The target was an AMMECR1 domain-containing protein from Planctomycetota, or possibly one domain of it. Its site combined helices and loops bearing aromatic and acidic side chains with a neighbouring set of strands.

Target sequence: MTPRFDFDERARRHLLRVAREAIEAEVRGRLMPALSAGEFEYPNHGVFVTLRCGERLRGCIGTFHPDGELISTIRHIAAEATHDSRFTGAPLGPGDLPTLRIELSLLSPLTPIRDASEIVIGRHGVHVAIGGRRGCFLPSVATEHGWDAPTFLSVCCAEKIGVSPDAWQGPNAVVSVFEIEKIEE

Starting 68-residue minibinder: RKGIFVLFIGGKTINIPFDEKTERKAREKARKLVLEAAKEADSVRVLETKDGRVLIFVDREEDRALFY

In silico complex, binder last:
């Protein structure tokens, strides 16, 4: 059976509140607030948290392999997104919080594929594992850049893993697809 | 023979497909765009794939970190 993304408005607000509270605690140097599932029972998902101020990306961190309940994963990943190493030269401060916007991407399980033609651009993200190295792109990256599926994989290899753009075709490569559900402020 | 030049300049992608009749013209267009962009770049990397894709990254350090 294929997992479904089915979050009503109350659940969406709750998940965003979990992320926001974690980020504000982390940015202000305060203890993480206690987690409460309240009335909600969440299915488990991989999670990416994307932070933006206006049009500017301020962090994007995630995991495909959650190690606990969804809200615990979101709290952890949201806090980690404030420390995204790409932005250590201009780290988030309390003054950024009023303009900061949070996007949660909840991921389907990874589905291994055998051929790039199985990738549906615009629907699928890609994950490539080559030995102990791995890299991924969310679905929107390919559409933003106008890439076809082989280019999507080749750029993932070159830019996210740091290996040959042909490496995804090799015998040690595991190429998978996934889908996302966005929950945004 | 078919192929494509995929140029990554300033966080944007320019795709220049070609066939055996248009390859020379496509290569000339790619070279011109790359040389102009390189005036403001920190690095230029050229990666070729087995299937005829030529990936050209014209990077400024600040732009390279934005893939997610």
């Amino acid at each position: 059976m294929t997992p479904r993304f089915d979050f009503d408005e109350r659940a969406r607000r709750h998940l965003l509140r979990v992320a926001r509270e974690a980020i504000e605690a982390e940015v202000r140097g305060r203890l993480m607030p206690a987690l409460s599932a309240g009335e909600f029972e969440y299915p488990n998902h991989g999670v990416f948290v994307t932070l933006r101020c206006g049009e500017r990306l301020r962090g994007c961190i995630g995991t495909f392999h959650p190690d606990g309940e969804l809200i615990s994963t979101i709290r952890h990943i949201a806090a980690e997104a404030t420390h995204d190493s790409r932005f250590t030269g201009a780290p988030l401060g309390p003054g950024d919080l009023p303009t900061l916007r949070i996007e949660l991407s909840l991921l389907s399980p990874l589905t291994p594929i055998r051929d790039a033609s199985e990738i549906v651009i615009g629907r699928h993200g890609v994950h490539v594992a080559i030995g102990g190295r791995r890299g991924c792109f969310l679905p929107s990256v390919a559409t933003e850049h106008g890439w076809d599926a082989p280019t999507f994989l080749s750029v993932c290899c070159a830019e996210k893993i740091g290996v040959s753009p042909d490496a995804w075709q090799g015998p040690n490569a595991v190429v998978s697809v996934f889908e996302i559900e966005k929950i945004e402020e | 023979r078919k192929g494509i030049f995929v140029l990554f300049i300033g966080g944007k992608t320019i795709n220049i497909p070609f066939d055996e009749k248009t390859e020379r013209k496509a290569r000339e267009k790619a070279r011109k765009l790359v040389l102009e962009a390189a005036k403001e770049a920190d690095s230029v990397r050229v990666l070729e794939t087995k299937d005829g894709r030529v990936l050209i990254f014209v990077d400024r350090e600040e732009d390279r970190a934005l893939f997610y």

All structures and binding outcomes here were computed rather than measured. Each variant introduced binder substitutions into the reference, meaning the best design up to that point.

## Variant 1

Were the binder to take on L47I/R53H/A65I, the predicted result was a large loss of binding. Binder R53 had formed a salt bridge with target D148, which a shorter, mostly neutral histidine would struggle to keep. No reliable complex emerged, however, and no single substitution could be blamed.

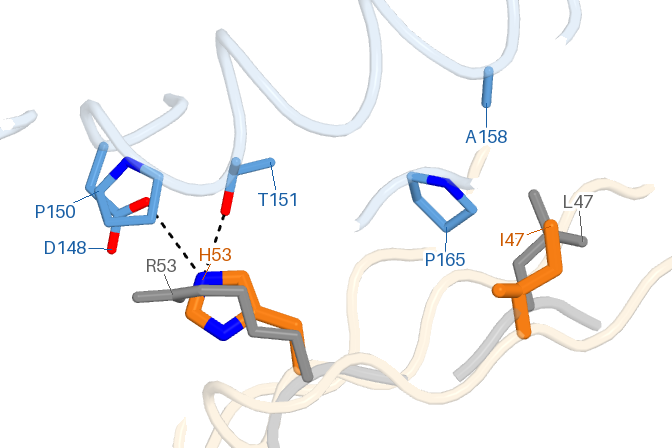
R53H and L47I near target D148 and P165, with old side chains gray, new ones orange and target residues blue. In every panel, a dashed line is a polar contact in that particular model; the text goes by what most predictions agree on, which may be fewer bonds.

## Variant 2

The binder with G11S/N15K/Y68F was expected to bind less avidly than the reference. Binder N15 had hydrogen-bonded to the backbone of target G146, and binder Y68 to target R52. Removing the tyrosine hydroxyl may have mattered, but the variant's placement was uncertain.

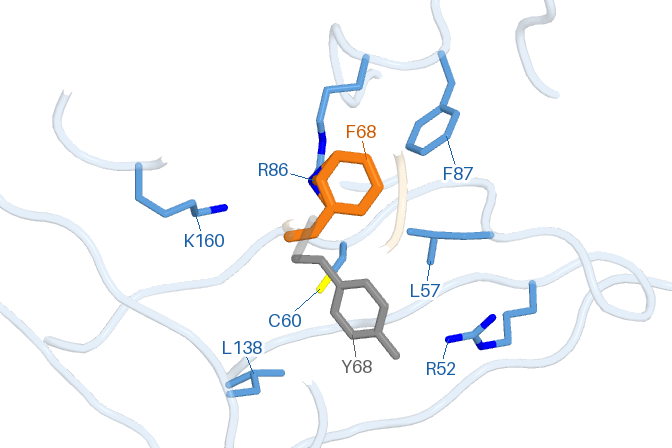
Y68F near target R52, C60 and L138.

## Variant 3

For F8H, predicted binding was lower. Binder F8, on the first strand, had rested against target W147 and V155, whereas histidine only grazed target H145. Binder F67 also lost its backbone hydrogen bond to target R86. A polar ring probably suited this hydrophobic patch poorly.

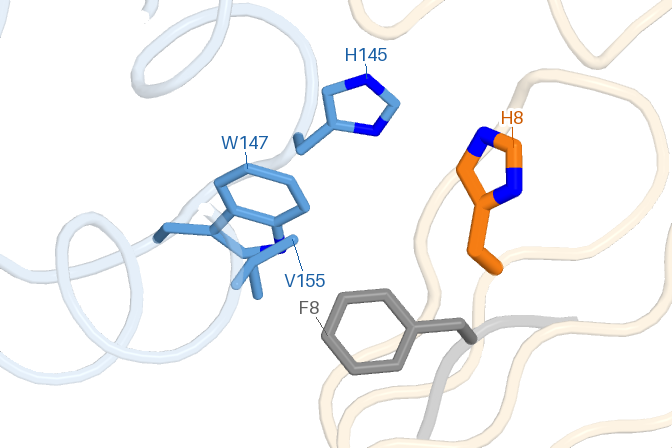
F8H near target H145, W147 and V155.

## Variant 4

L47R/K50A/L55M was computed to be highly detrimental to binding, with no dependable docking. Binder K50 had contacted target D166, and binder L55 target S154. Binder L47 had brushed target A158 and P165, nonpolar neighbours that might have accommodated arginine badly.

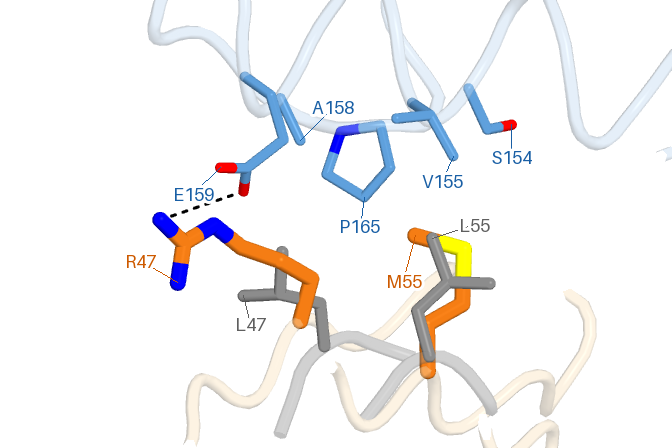
L55M and L47R near target S154, A158 and P165.

## Variant 5

On this prediction, R45E made binding much weaker. Binder R45, on the third strand, had formed a salt bridge with target E159. The variant could not be placed reliably, plausibly because reversing the charge turned attraction into repulsion.

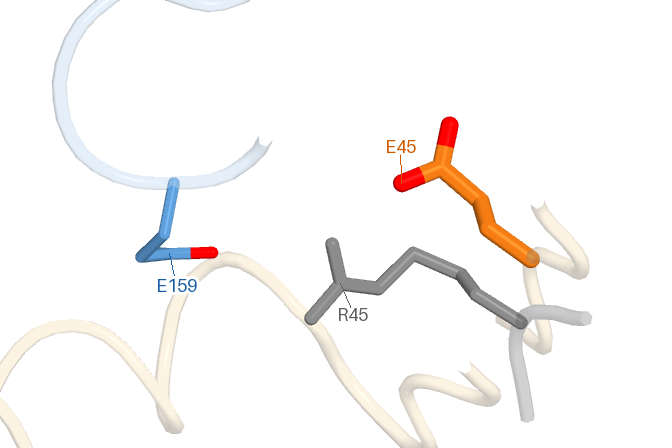
R45E beside target E159.

## Variant 6

The takeaway for N15I/R45M/E48L/F57S was that modelled binding deteriorated sharply. No clear arrangement emerged. Isoleucine could not supply the side-chain hydrogen bond to target G146, while methionine and serine removed the charge and ring that had met target E159.

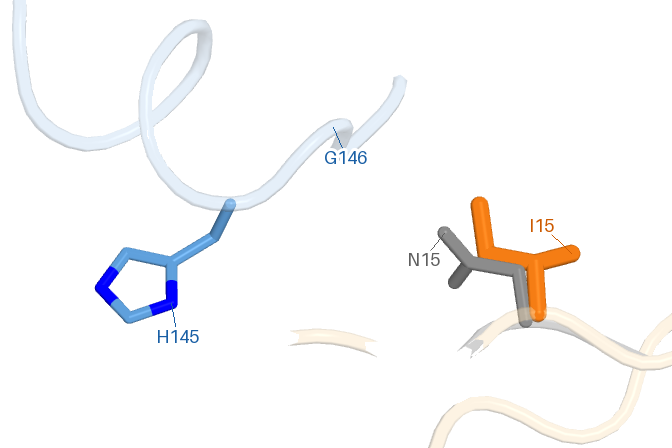
N15I, overlaid on the reference's pose, near target H145 and G146.

## Variant 7

Adopting N15D/R45L/R64K brought a large predicted loss of binding and left the complex unresolved. Binder R64 had made no lasting contact, so likelier causes were losing the salt bridge to target E159 or placing an acid beside the backbone of target G146.

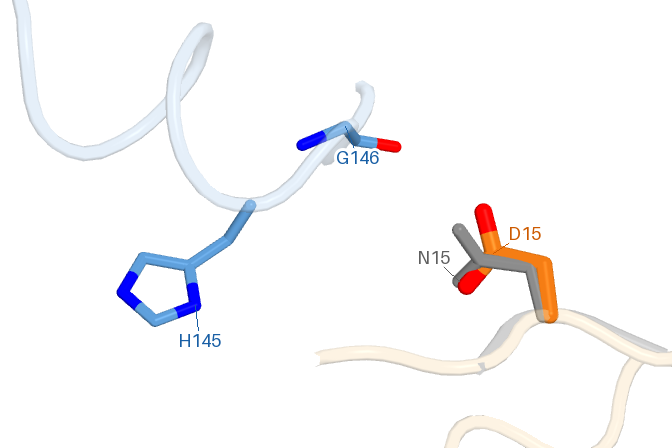
N15D, overlaid on the reference's pose, near target H145 and G146.

## Variant 8

The binder with F8L was expected to bind far more avidly, and it became the reference. Leucine kept contact with target W147 but gave up target V155, while binder F57 gained packing against target A158. Unlike histidine, a smaller side chain that stayed hydrophobic may have let the strands settle better.

The contacts did not fully explain so large a gain: binder F67 lost its backbone hydrogen bond to target R86, and binder D59 approached the like-charged target E159.

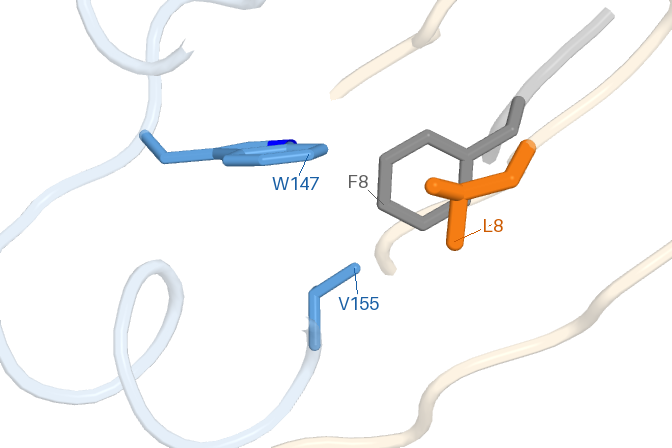
F8L near target W147 and V155.

## Variant 9

For R45L/F57V/A65S/F67Q, computed binding was much lower, with no trustworthy geometry. Binder F67, in the terminal loop, had nestled against target F137, H145 and W147. Glutamine probably matched those rings poorly, though the partner for target E159 was also removed.

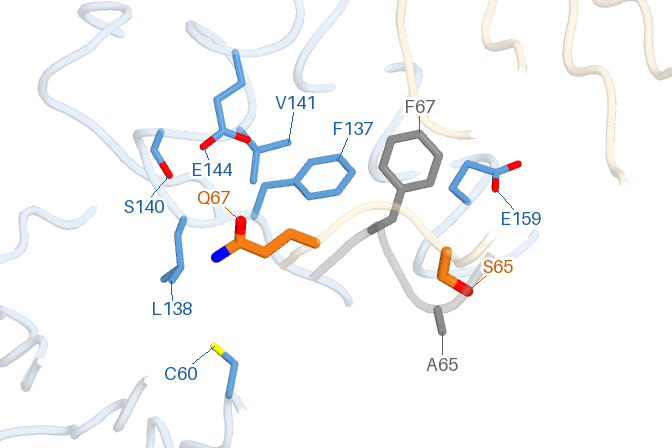
F67Q and A65S, overlaid on the reference's pose, near target F137, V141 and E159.

## Variant 10

G11T/N15H/R53F/F67L was predicted to be strongly detrimental relative to the reference. It removed the charge paired with target D148 and the binder ring lying among target F137, H145 and W147. Either could have contributed, but the new contacts remained undetermined.

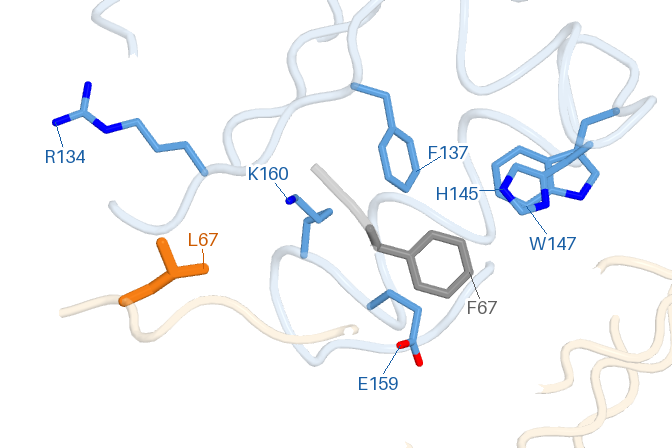
F67L, overlaid on the reference's pose, near target F137, H145 and W147.

## Variant 11

On this prediction, N15Q/L47M/R53K/Y68Q made binding stronger, and all four substitutions were carried forward. Binder Y68 had leaned on target C60; glutamine kept that contact, reached target L138 and hydrogen-bonded to target T50 and S140. Binder M47 extended its packing from target P165 to A158, and binder Q15 retained the bond to target G146.

The gains apparently outweighed losses that included the salt bridge to target D148. A flexible amide seemed to suit the target's hydroxyl groups, although its contribution was not isolated.

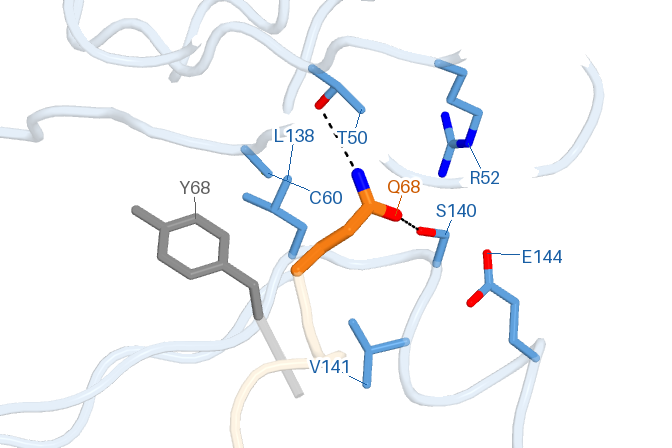
Y68Q near target T50, C60, L138 and S140.

## Variant 12

The takeaway for T13F was a steep fall in predicted binding. Binder T13, on the second strand, had both packed against and hydrogen-bonded to target H145 and W147. Phenylalanine removed the hydroxyl and added bulk, which may explain why no convincing fit was found.

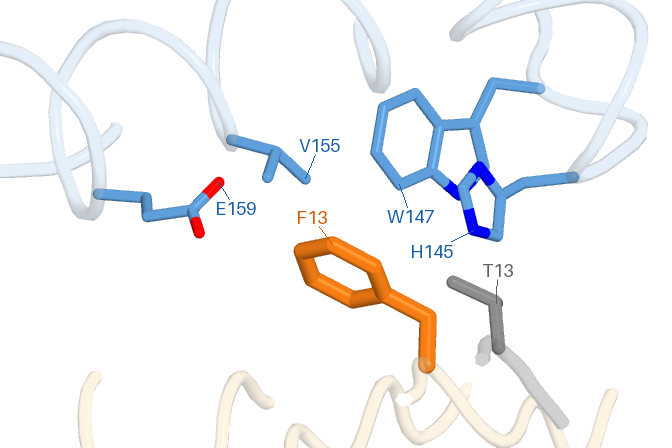
T13F near target H145 and W147.

## Variant 13

Taking on K50R/G52N/A65G improved modelled binding, giving a new reference. In a binder loop, R50 preserved lysine's backbone hydrogen bond and packing with target D166 and added a salt bridge, a plausible but unisolated source of the gain. Binder position 52 still made no persistent contact. Binder G65 kept the backbone hydrogen bond to target R86 without alanine's packing, and binder K53 gained contact with target P150.

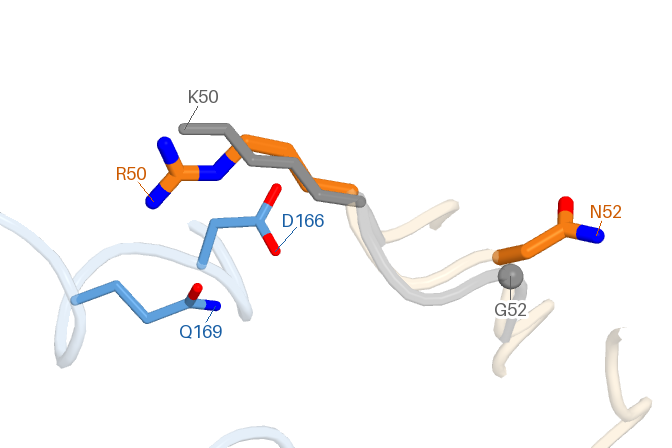
K50R and G52N with target D166 and Q169.

## Variant 14

The binder with R45K/R50P/K53R/Q68F was expected to bind far less avidly, and its position was ill-defined. In the current reference, binder Q68 hydrogen-bonded to target T50, R52, E103 and S140, a network phenylalanine could not reproduce. Proline also removed the charge facing target D166.

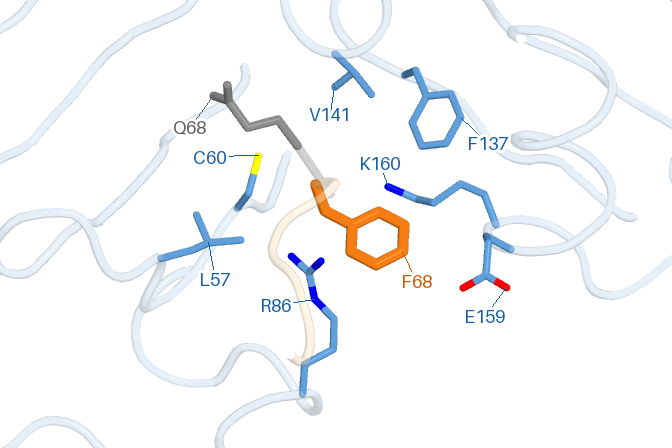
Q68F, overlaid on the reference's pose, near target C60, R86 and F137.

## Variant 15

For R45M/D51Q/L55P/F57L, predicted binding was much lower, without a credible complex. Methionine could not form the salt bridge to target E159. Proline may also have distorted the binder's fourth strand, where L55 had met target P165, and binder F57 target A158 and E159.

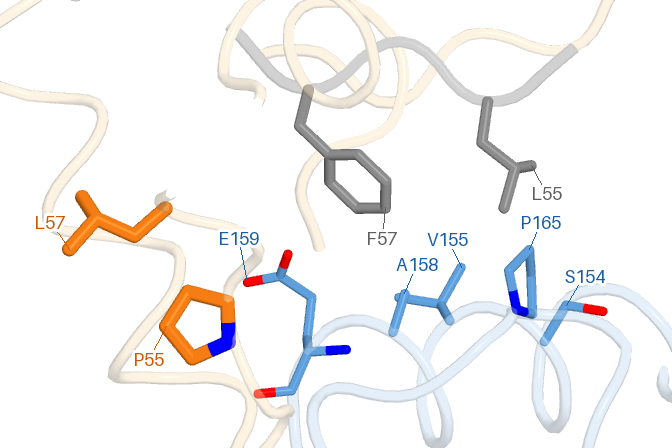
F57L and L55P, overlaid on the reference's pose, near target A158, E159 and P165.

## Variant 16

R50M/L66I/F67K was computed to be detrimental to binding. Binder M50 stayed against target D166 but lost the salt bridge, and binder I66 traded target R86 and F87 for F137. Binder K67 left the aromatic cluster and merely skimmed target V141. Neighbouring hydrogen bonds to target R86, T50 and S140 also disappeared, suggesting that the binder's tail had shifted.

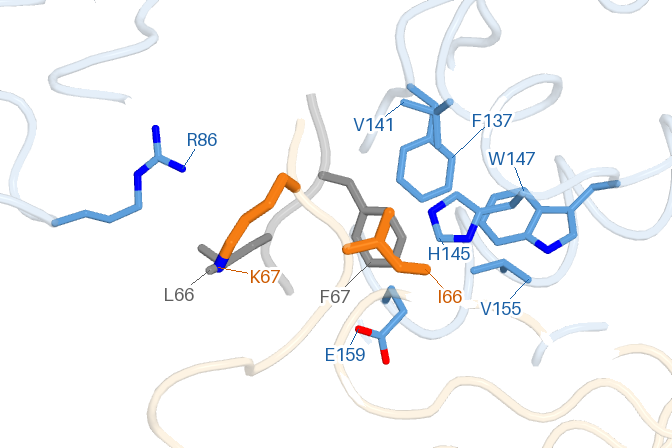
F67K and L66I near target R86, F137, V141 and W147.

## Variant 17

On this prediction, K12R/T49N/Q68D made binding much weaker. Binder T49 had rested on target P165. Aspartate at binder position 68 may have been too short for glutamine's hydrogen bonds, or repelled by target E103, but the modelled complex was too uncertain to tell.

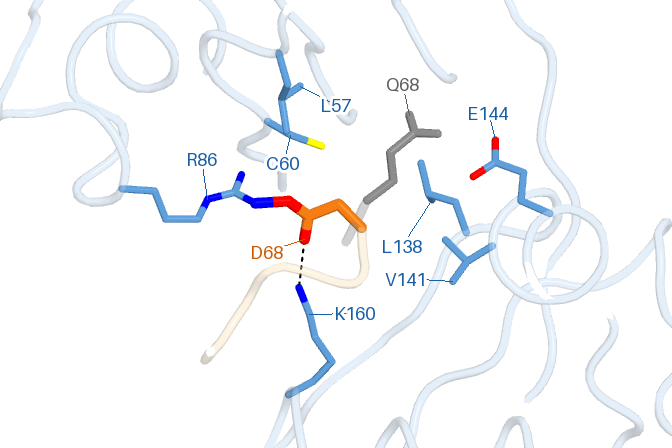
Q68D near target C60, L138 and E144.

## What the predictions favored

The best design was variant 13, carrying F8L/N15Q/L47M/K50R/G52N/R53K/A65G/Y68Q. It had a confidently modelled interface and was predicted to bind far better than the start.

Final sequence: RKGIFVLLIGGKTIQIPFDEKTERKAREKARKLVLEAAKEADSVRVMETRDNKVLIFVDREEDRGLFQ

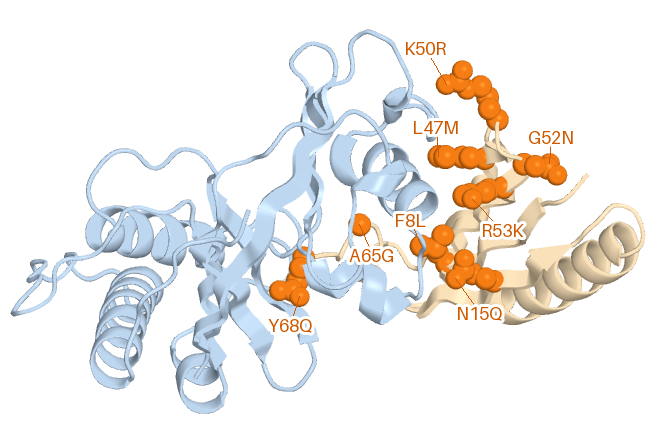
The final complex, with the target pale blue, the binder pale orange and side chains that differ from the start as orange spheres.

Around target H145 and W147, the predictions favored a binder with a compact hydrophobic leucine at position 8, a small hydrogen-bonding threonine at 13 and an aromatic ring at 67. They favored arginines at binder positions 45 and 50, facing target E159 and D166, and nonpolar side chains at binder positions 47, 55 and 57 over target A158 and P165. A terminal glutamine suited the polar patch around target T50 and S140.

Single substitutions argued against histidine at binder position 8, a bulky ring at 13 and an acid at 45. The other preferences, including avoiding a polar side chain at 67 or an acid at 68, came from combined substitutions and were less certain.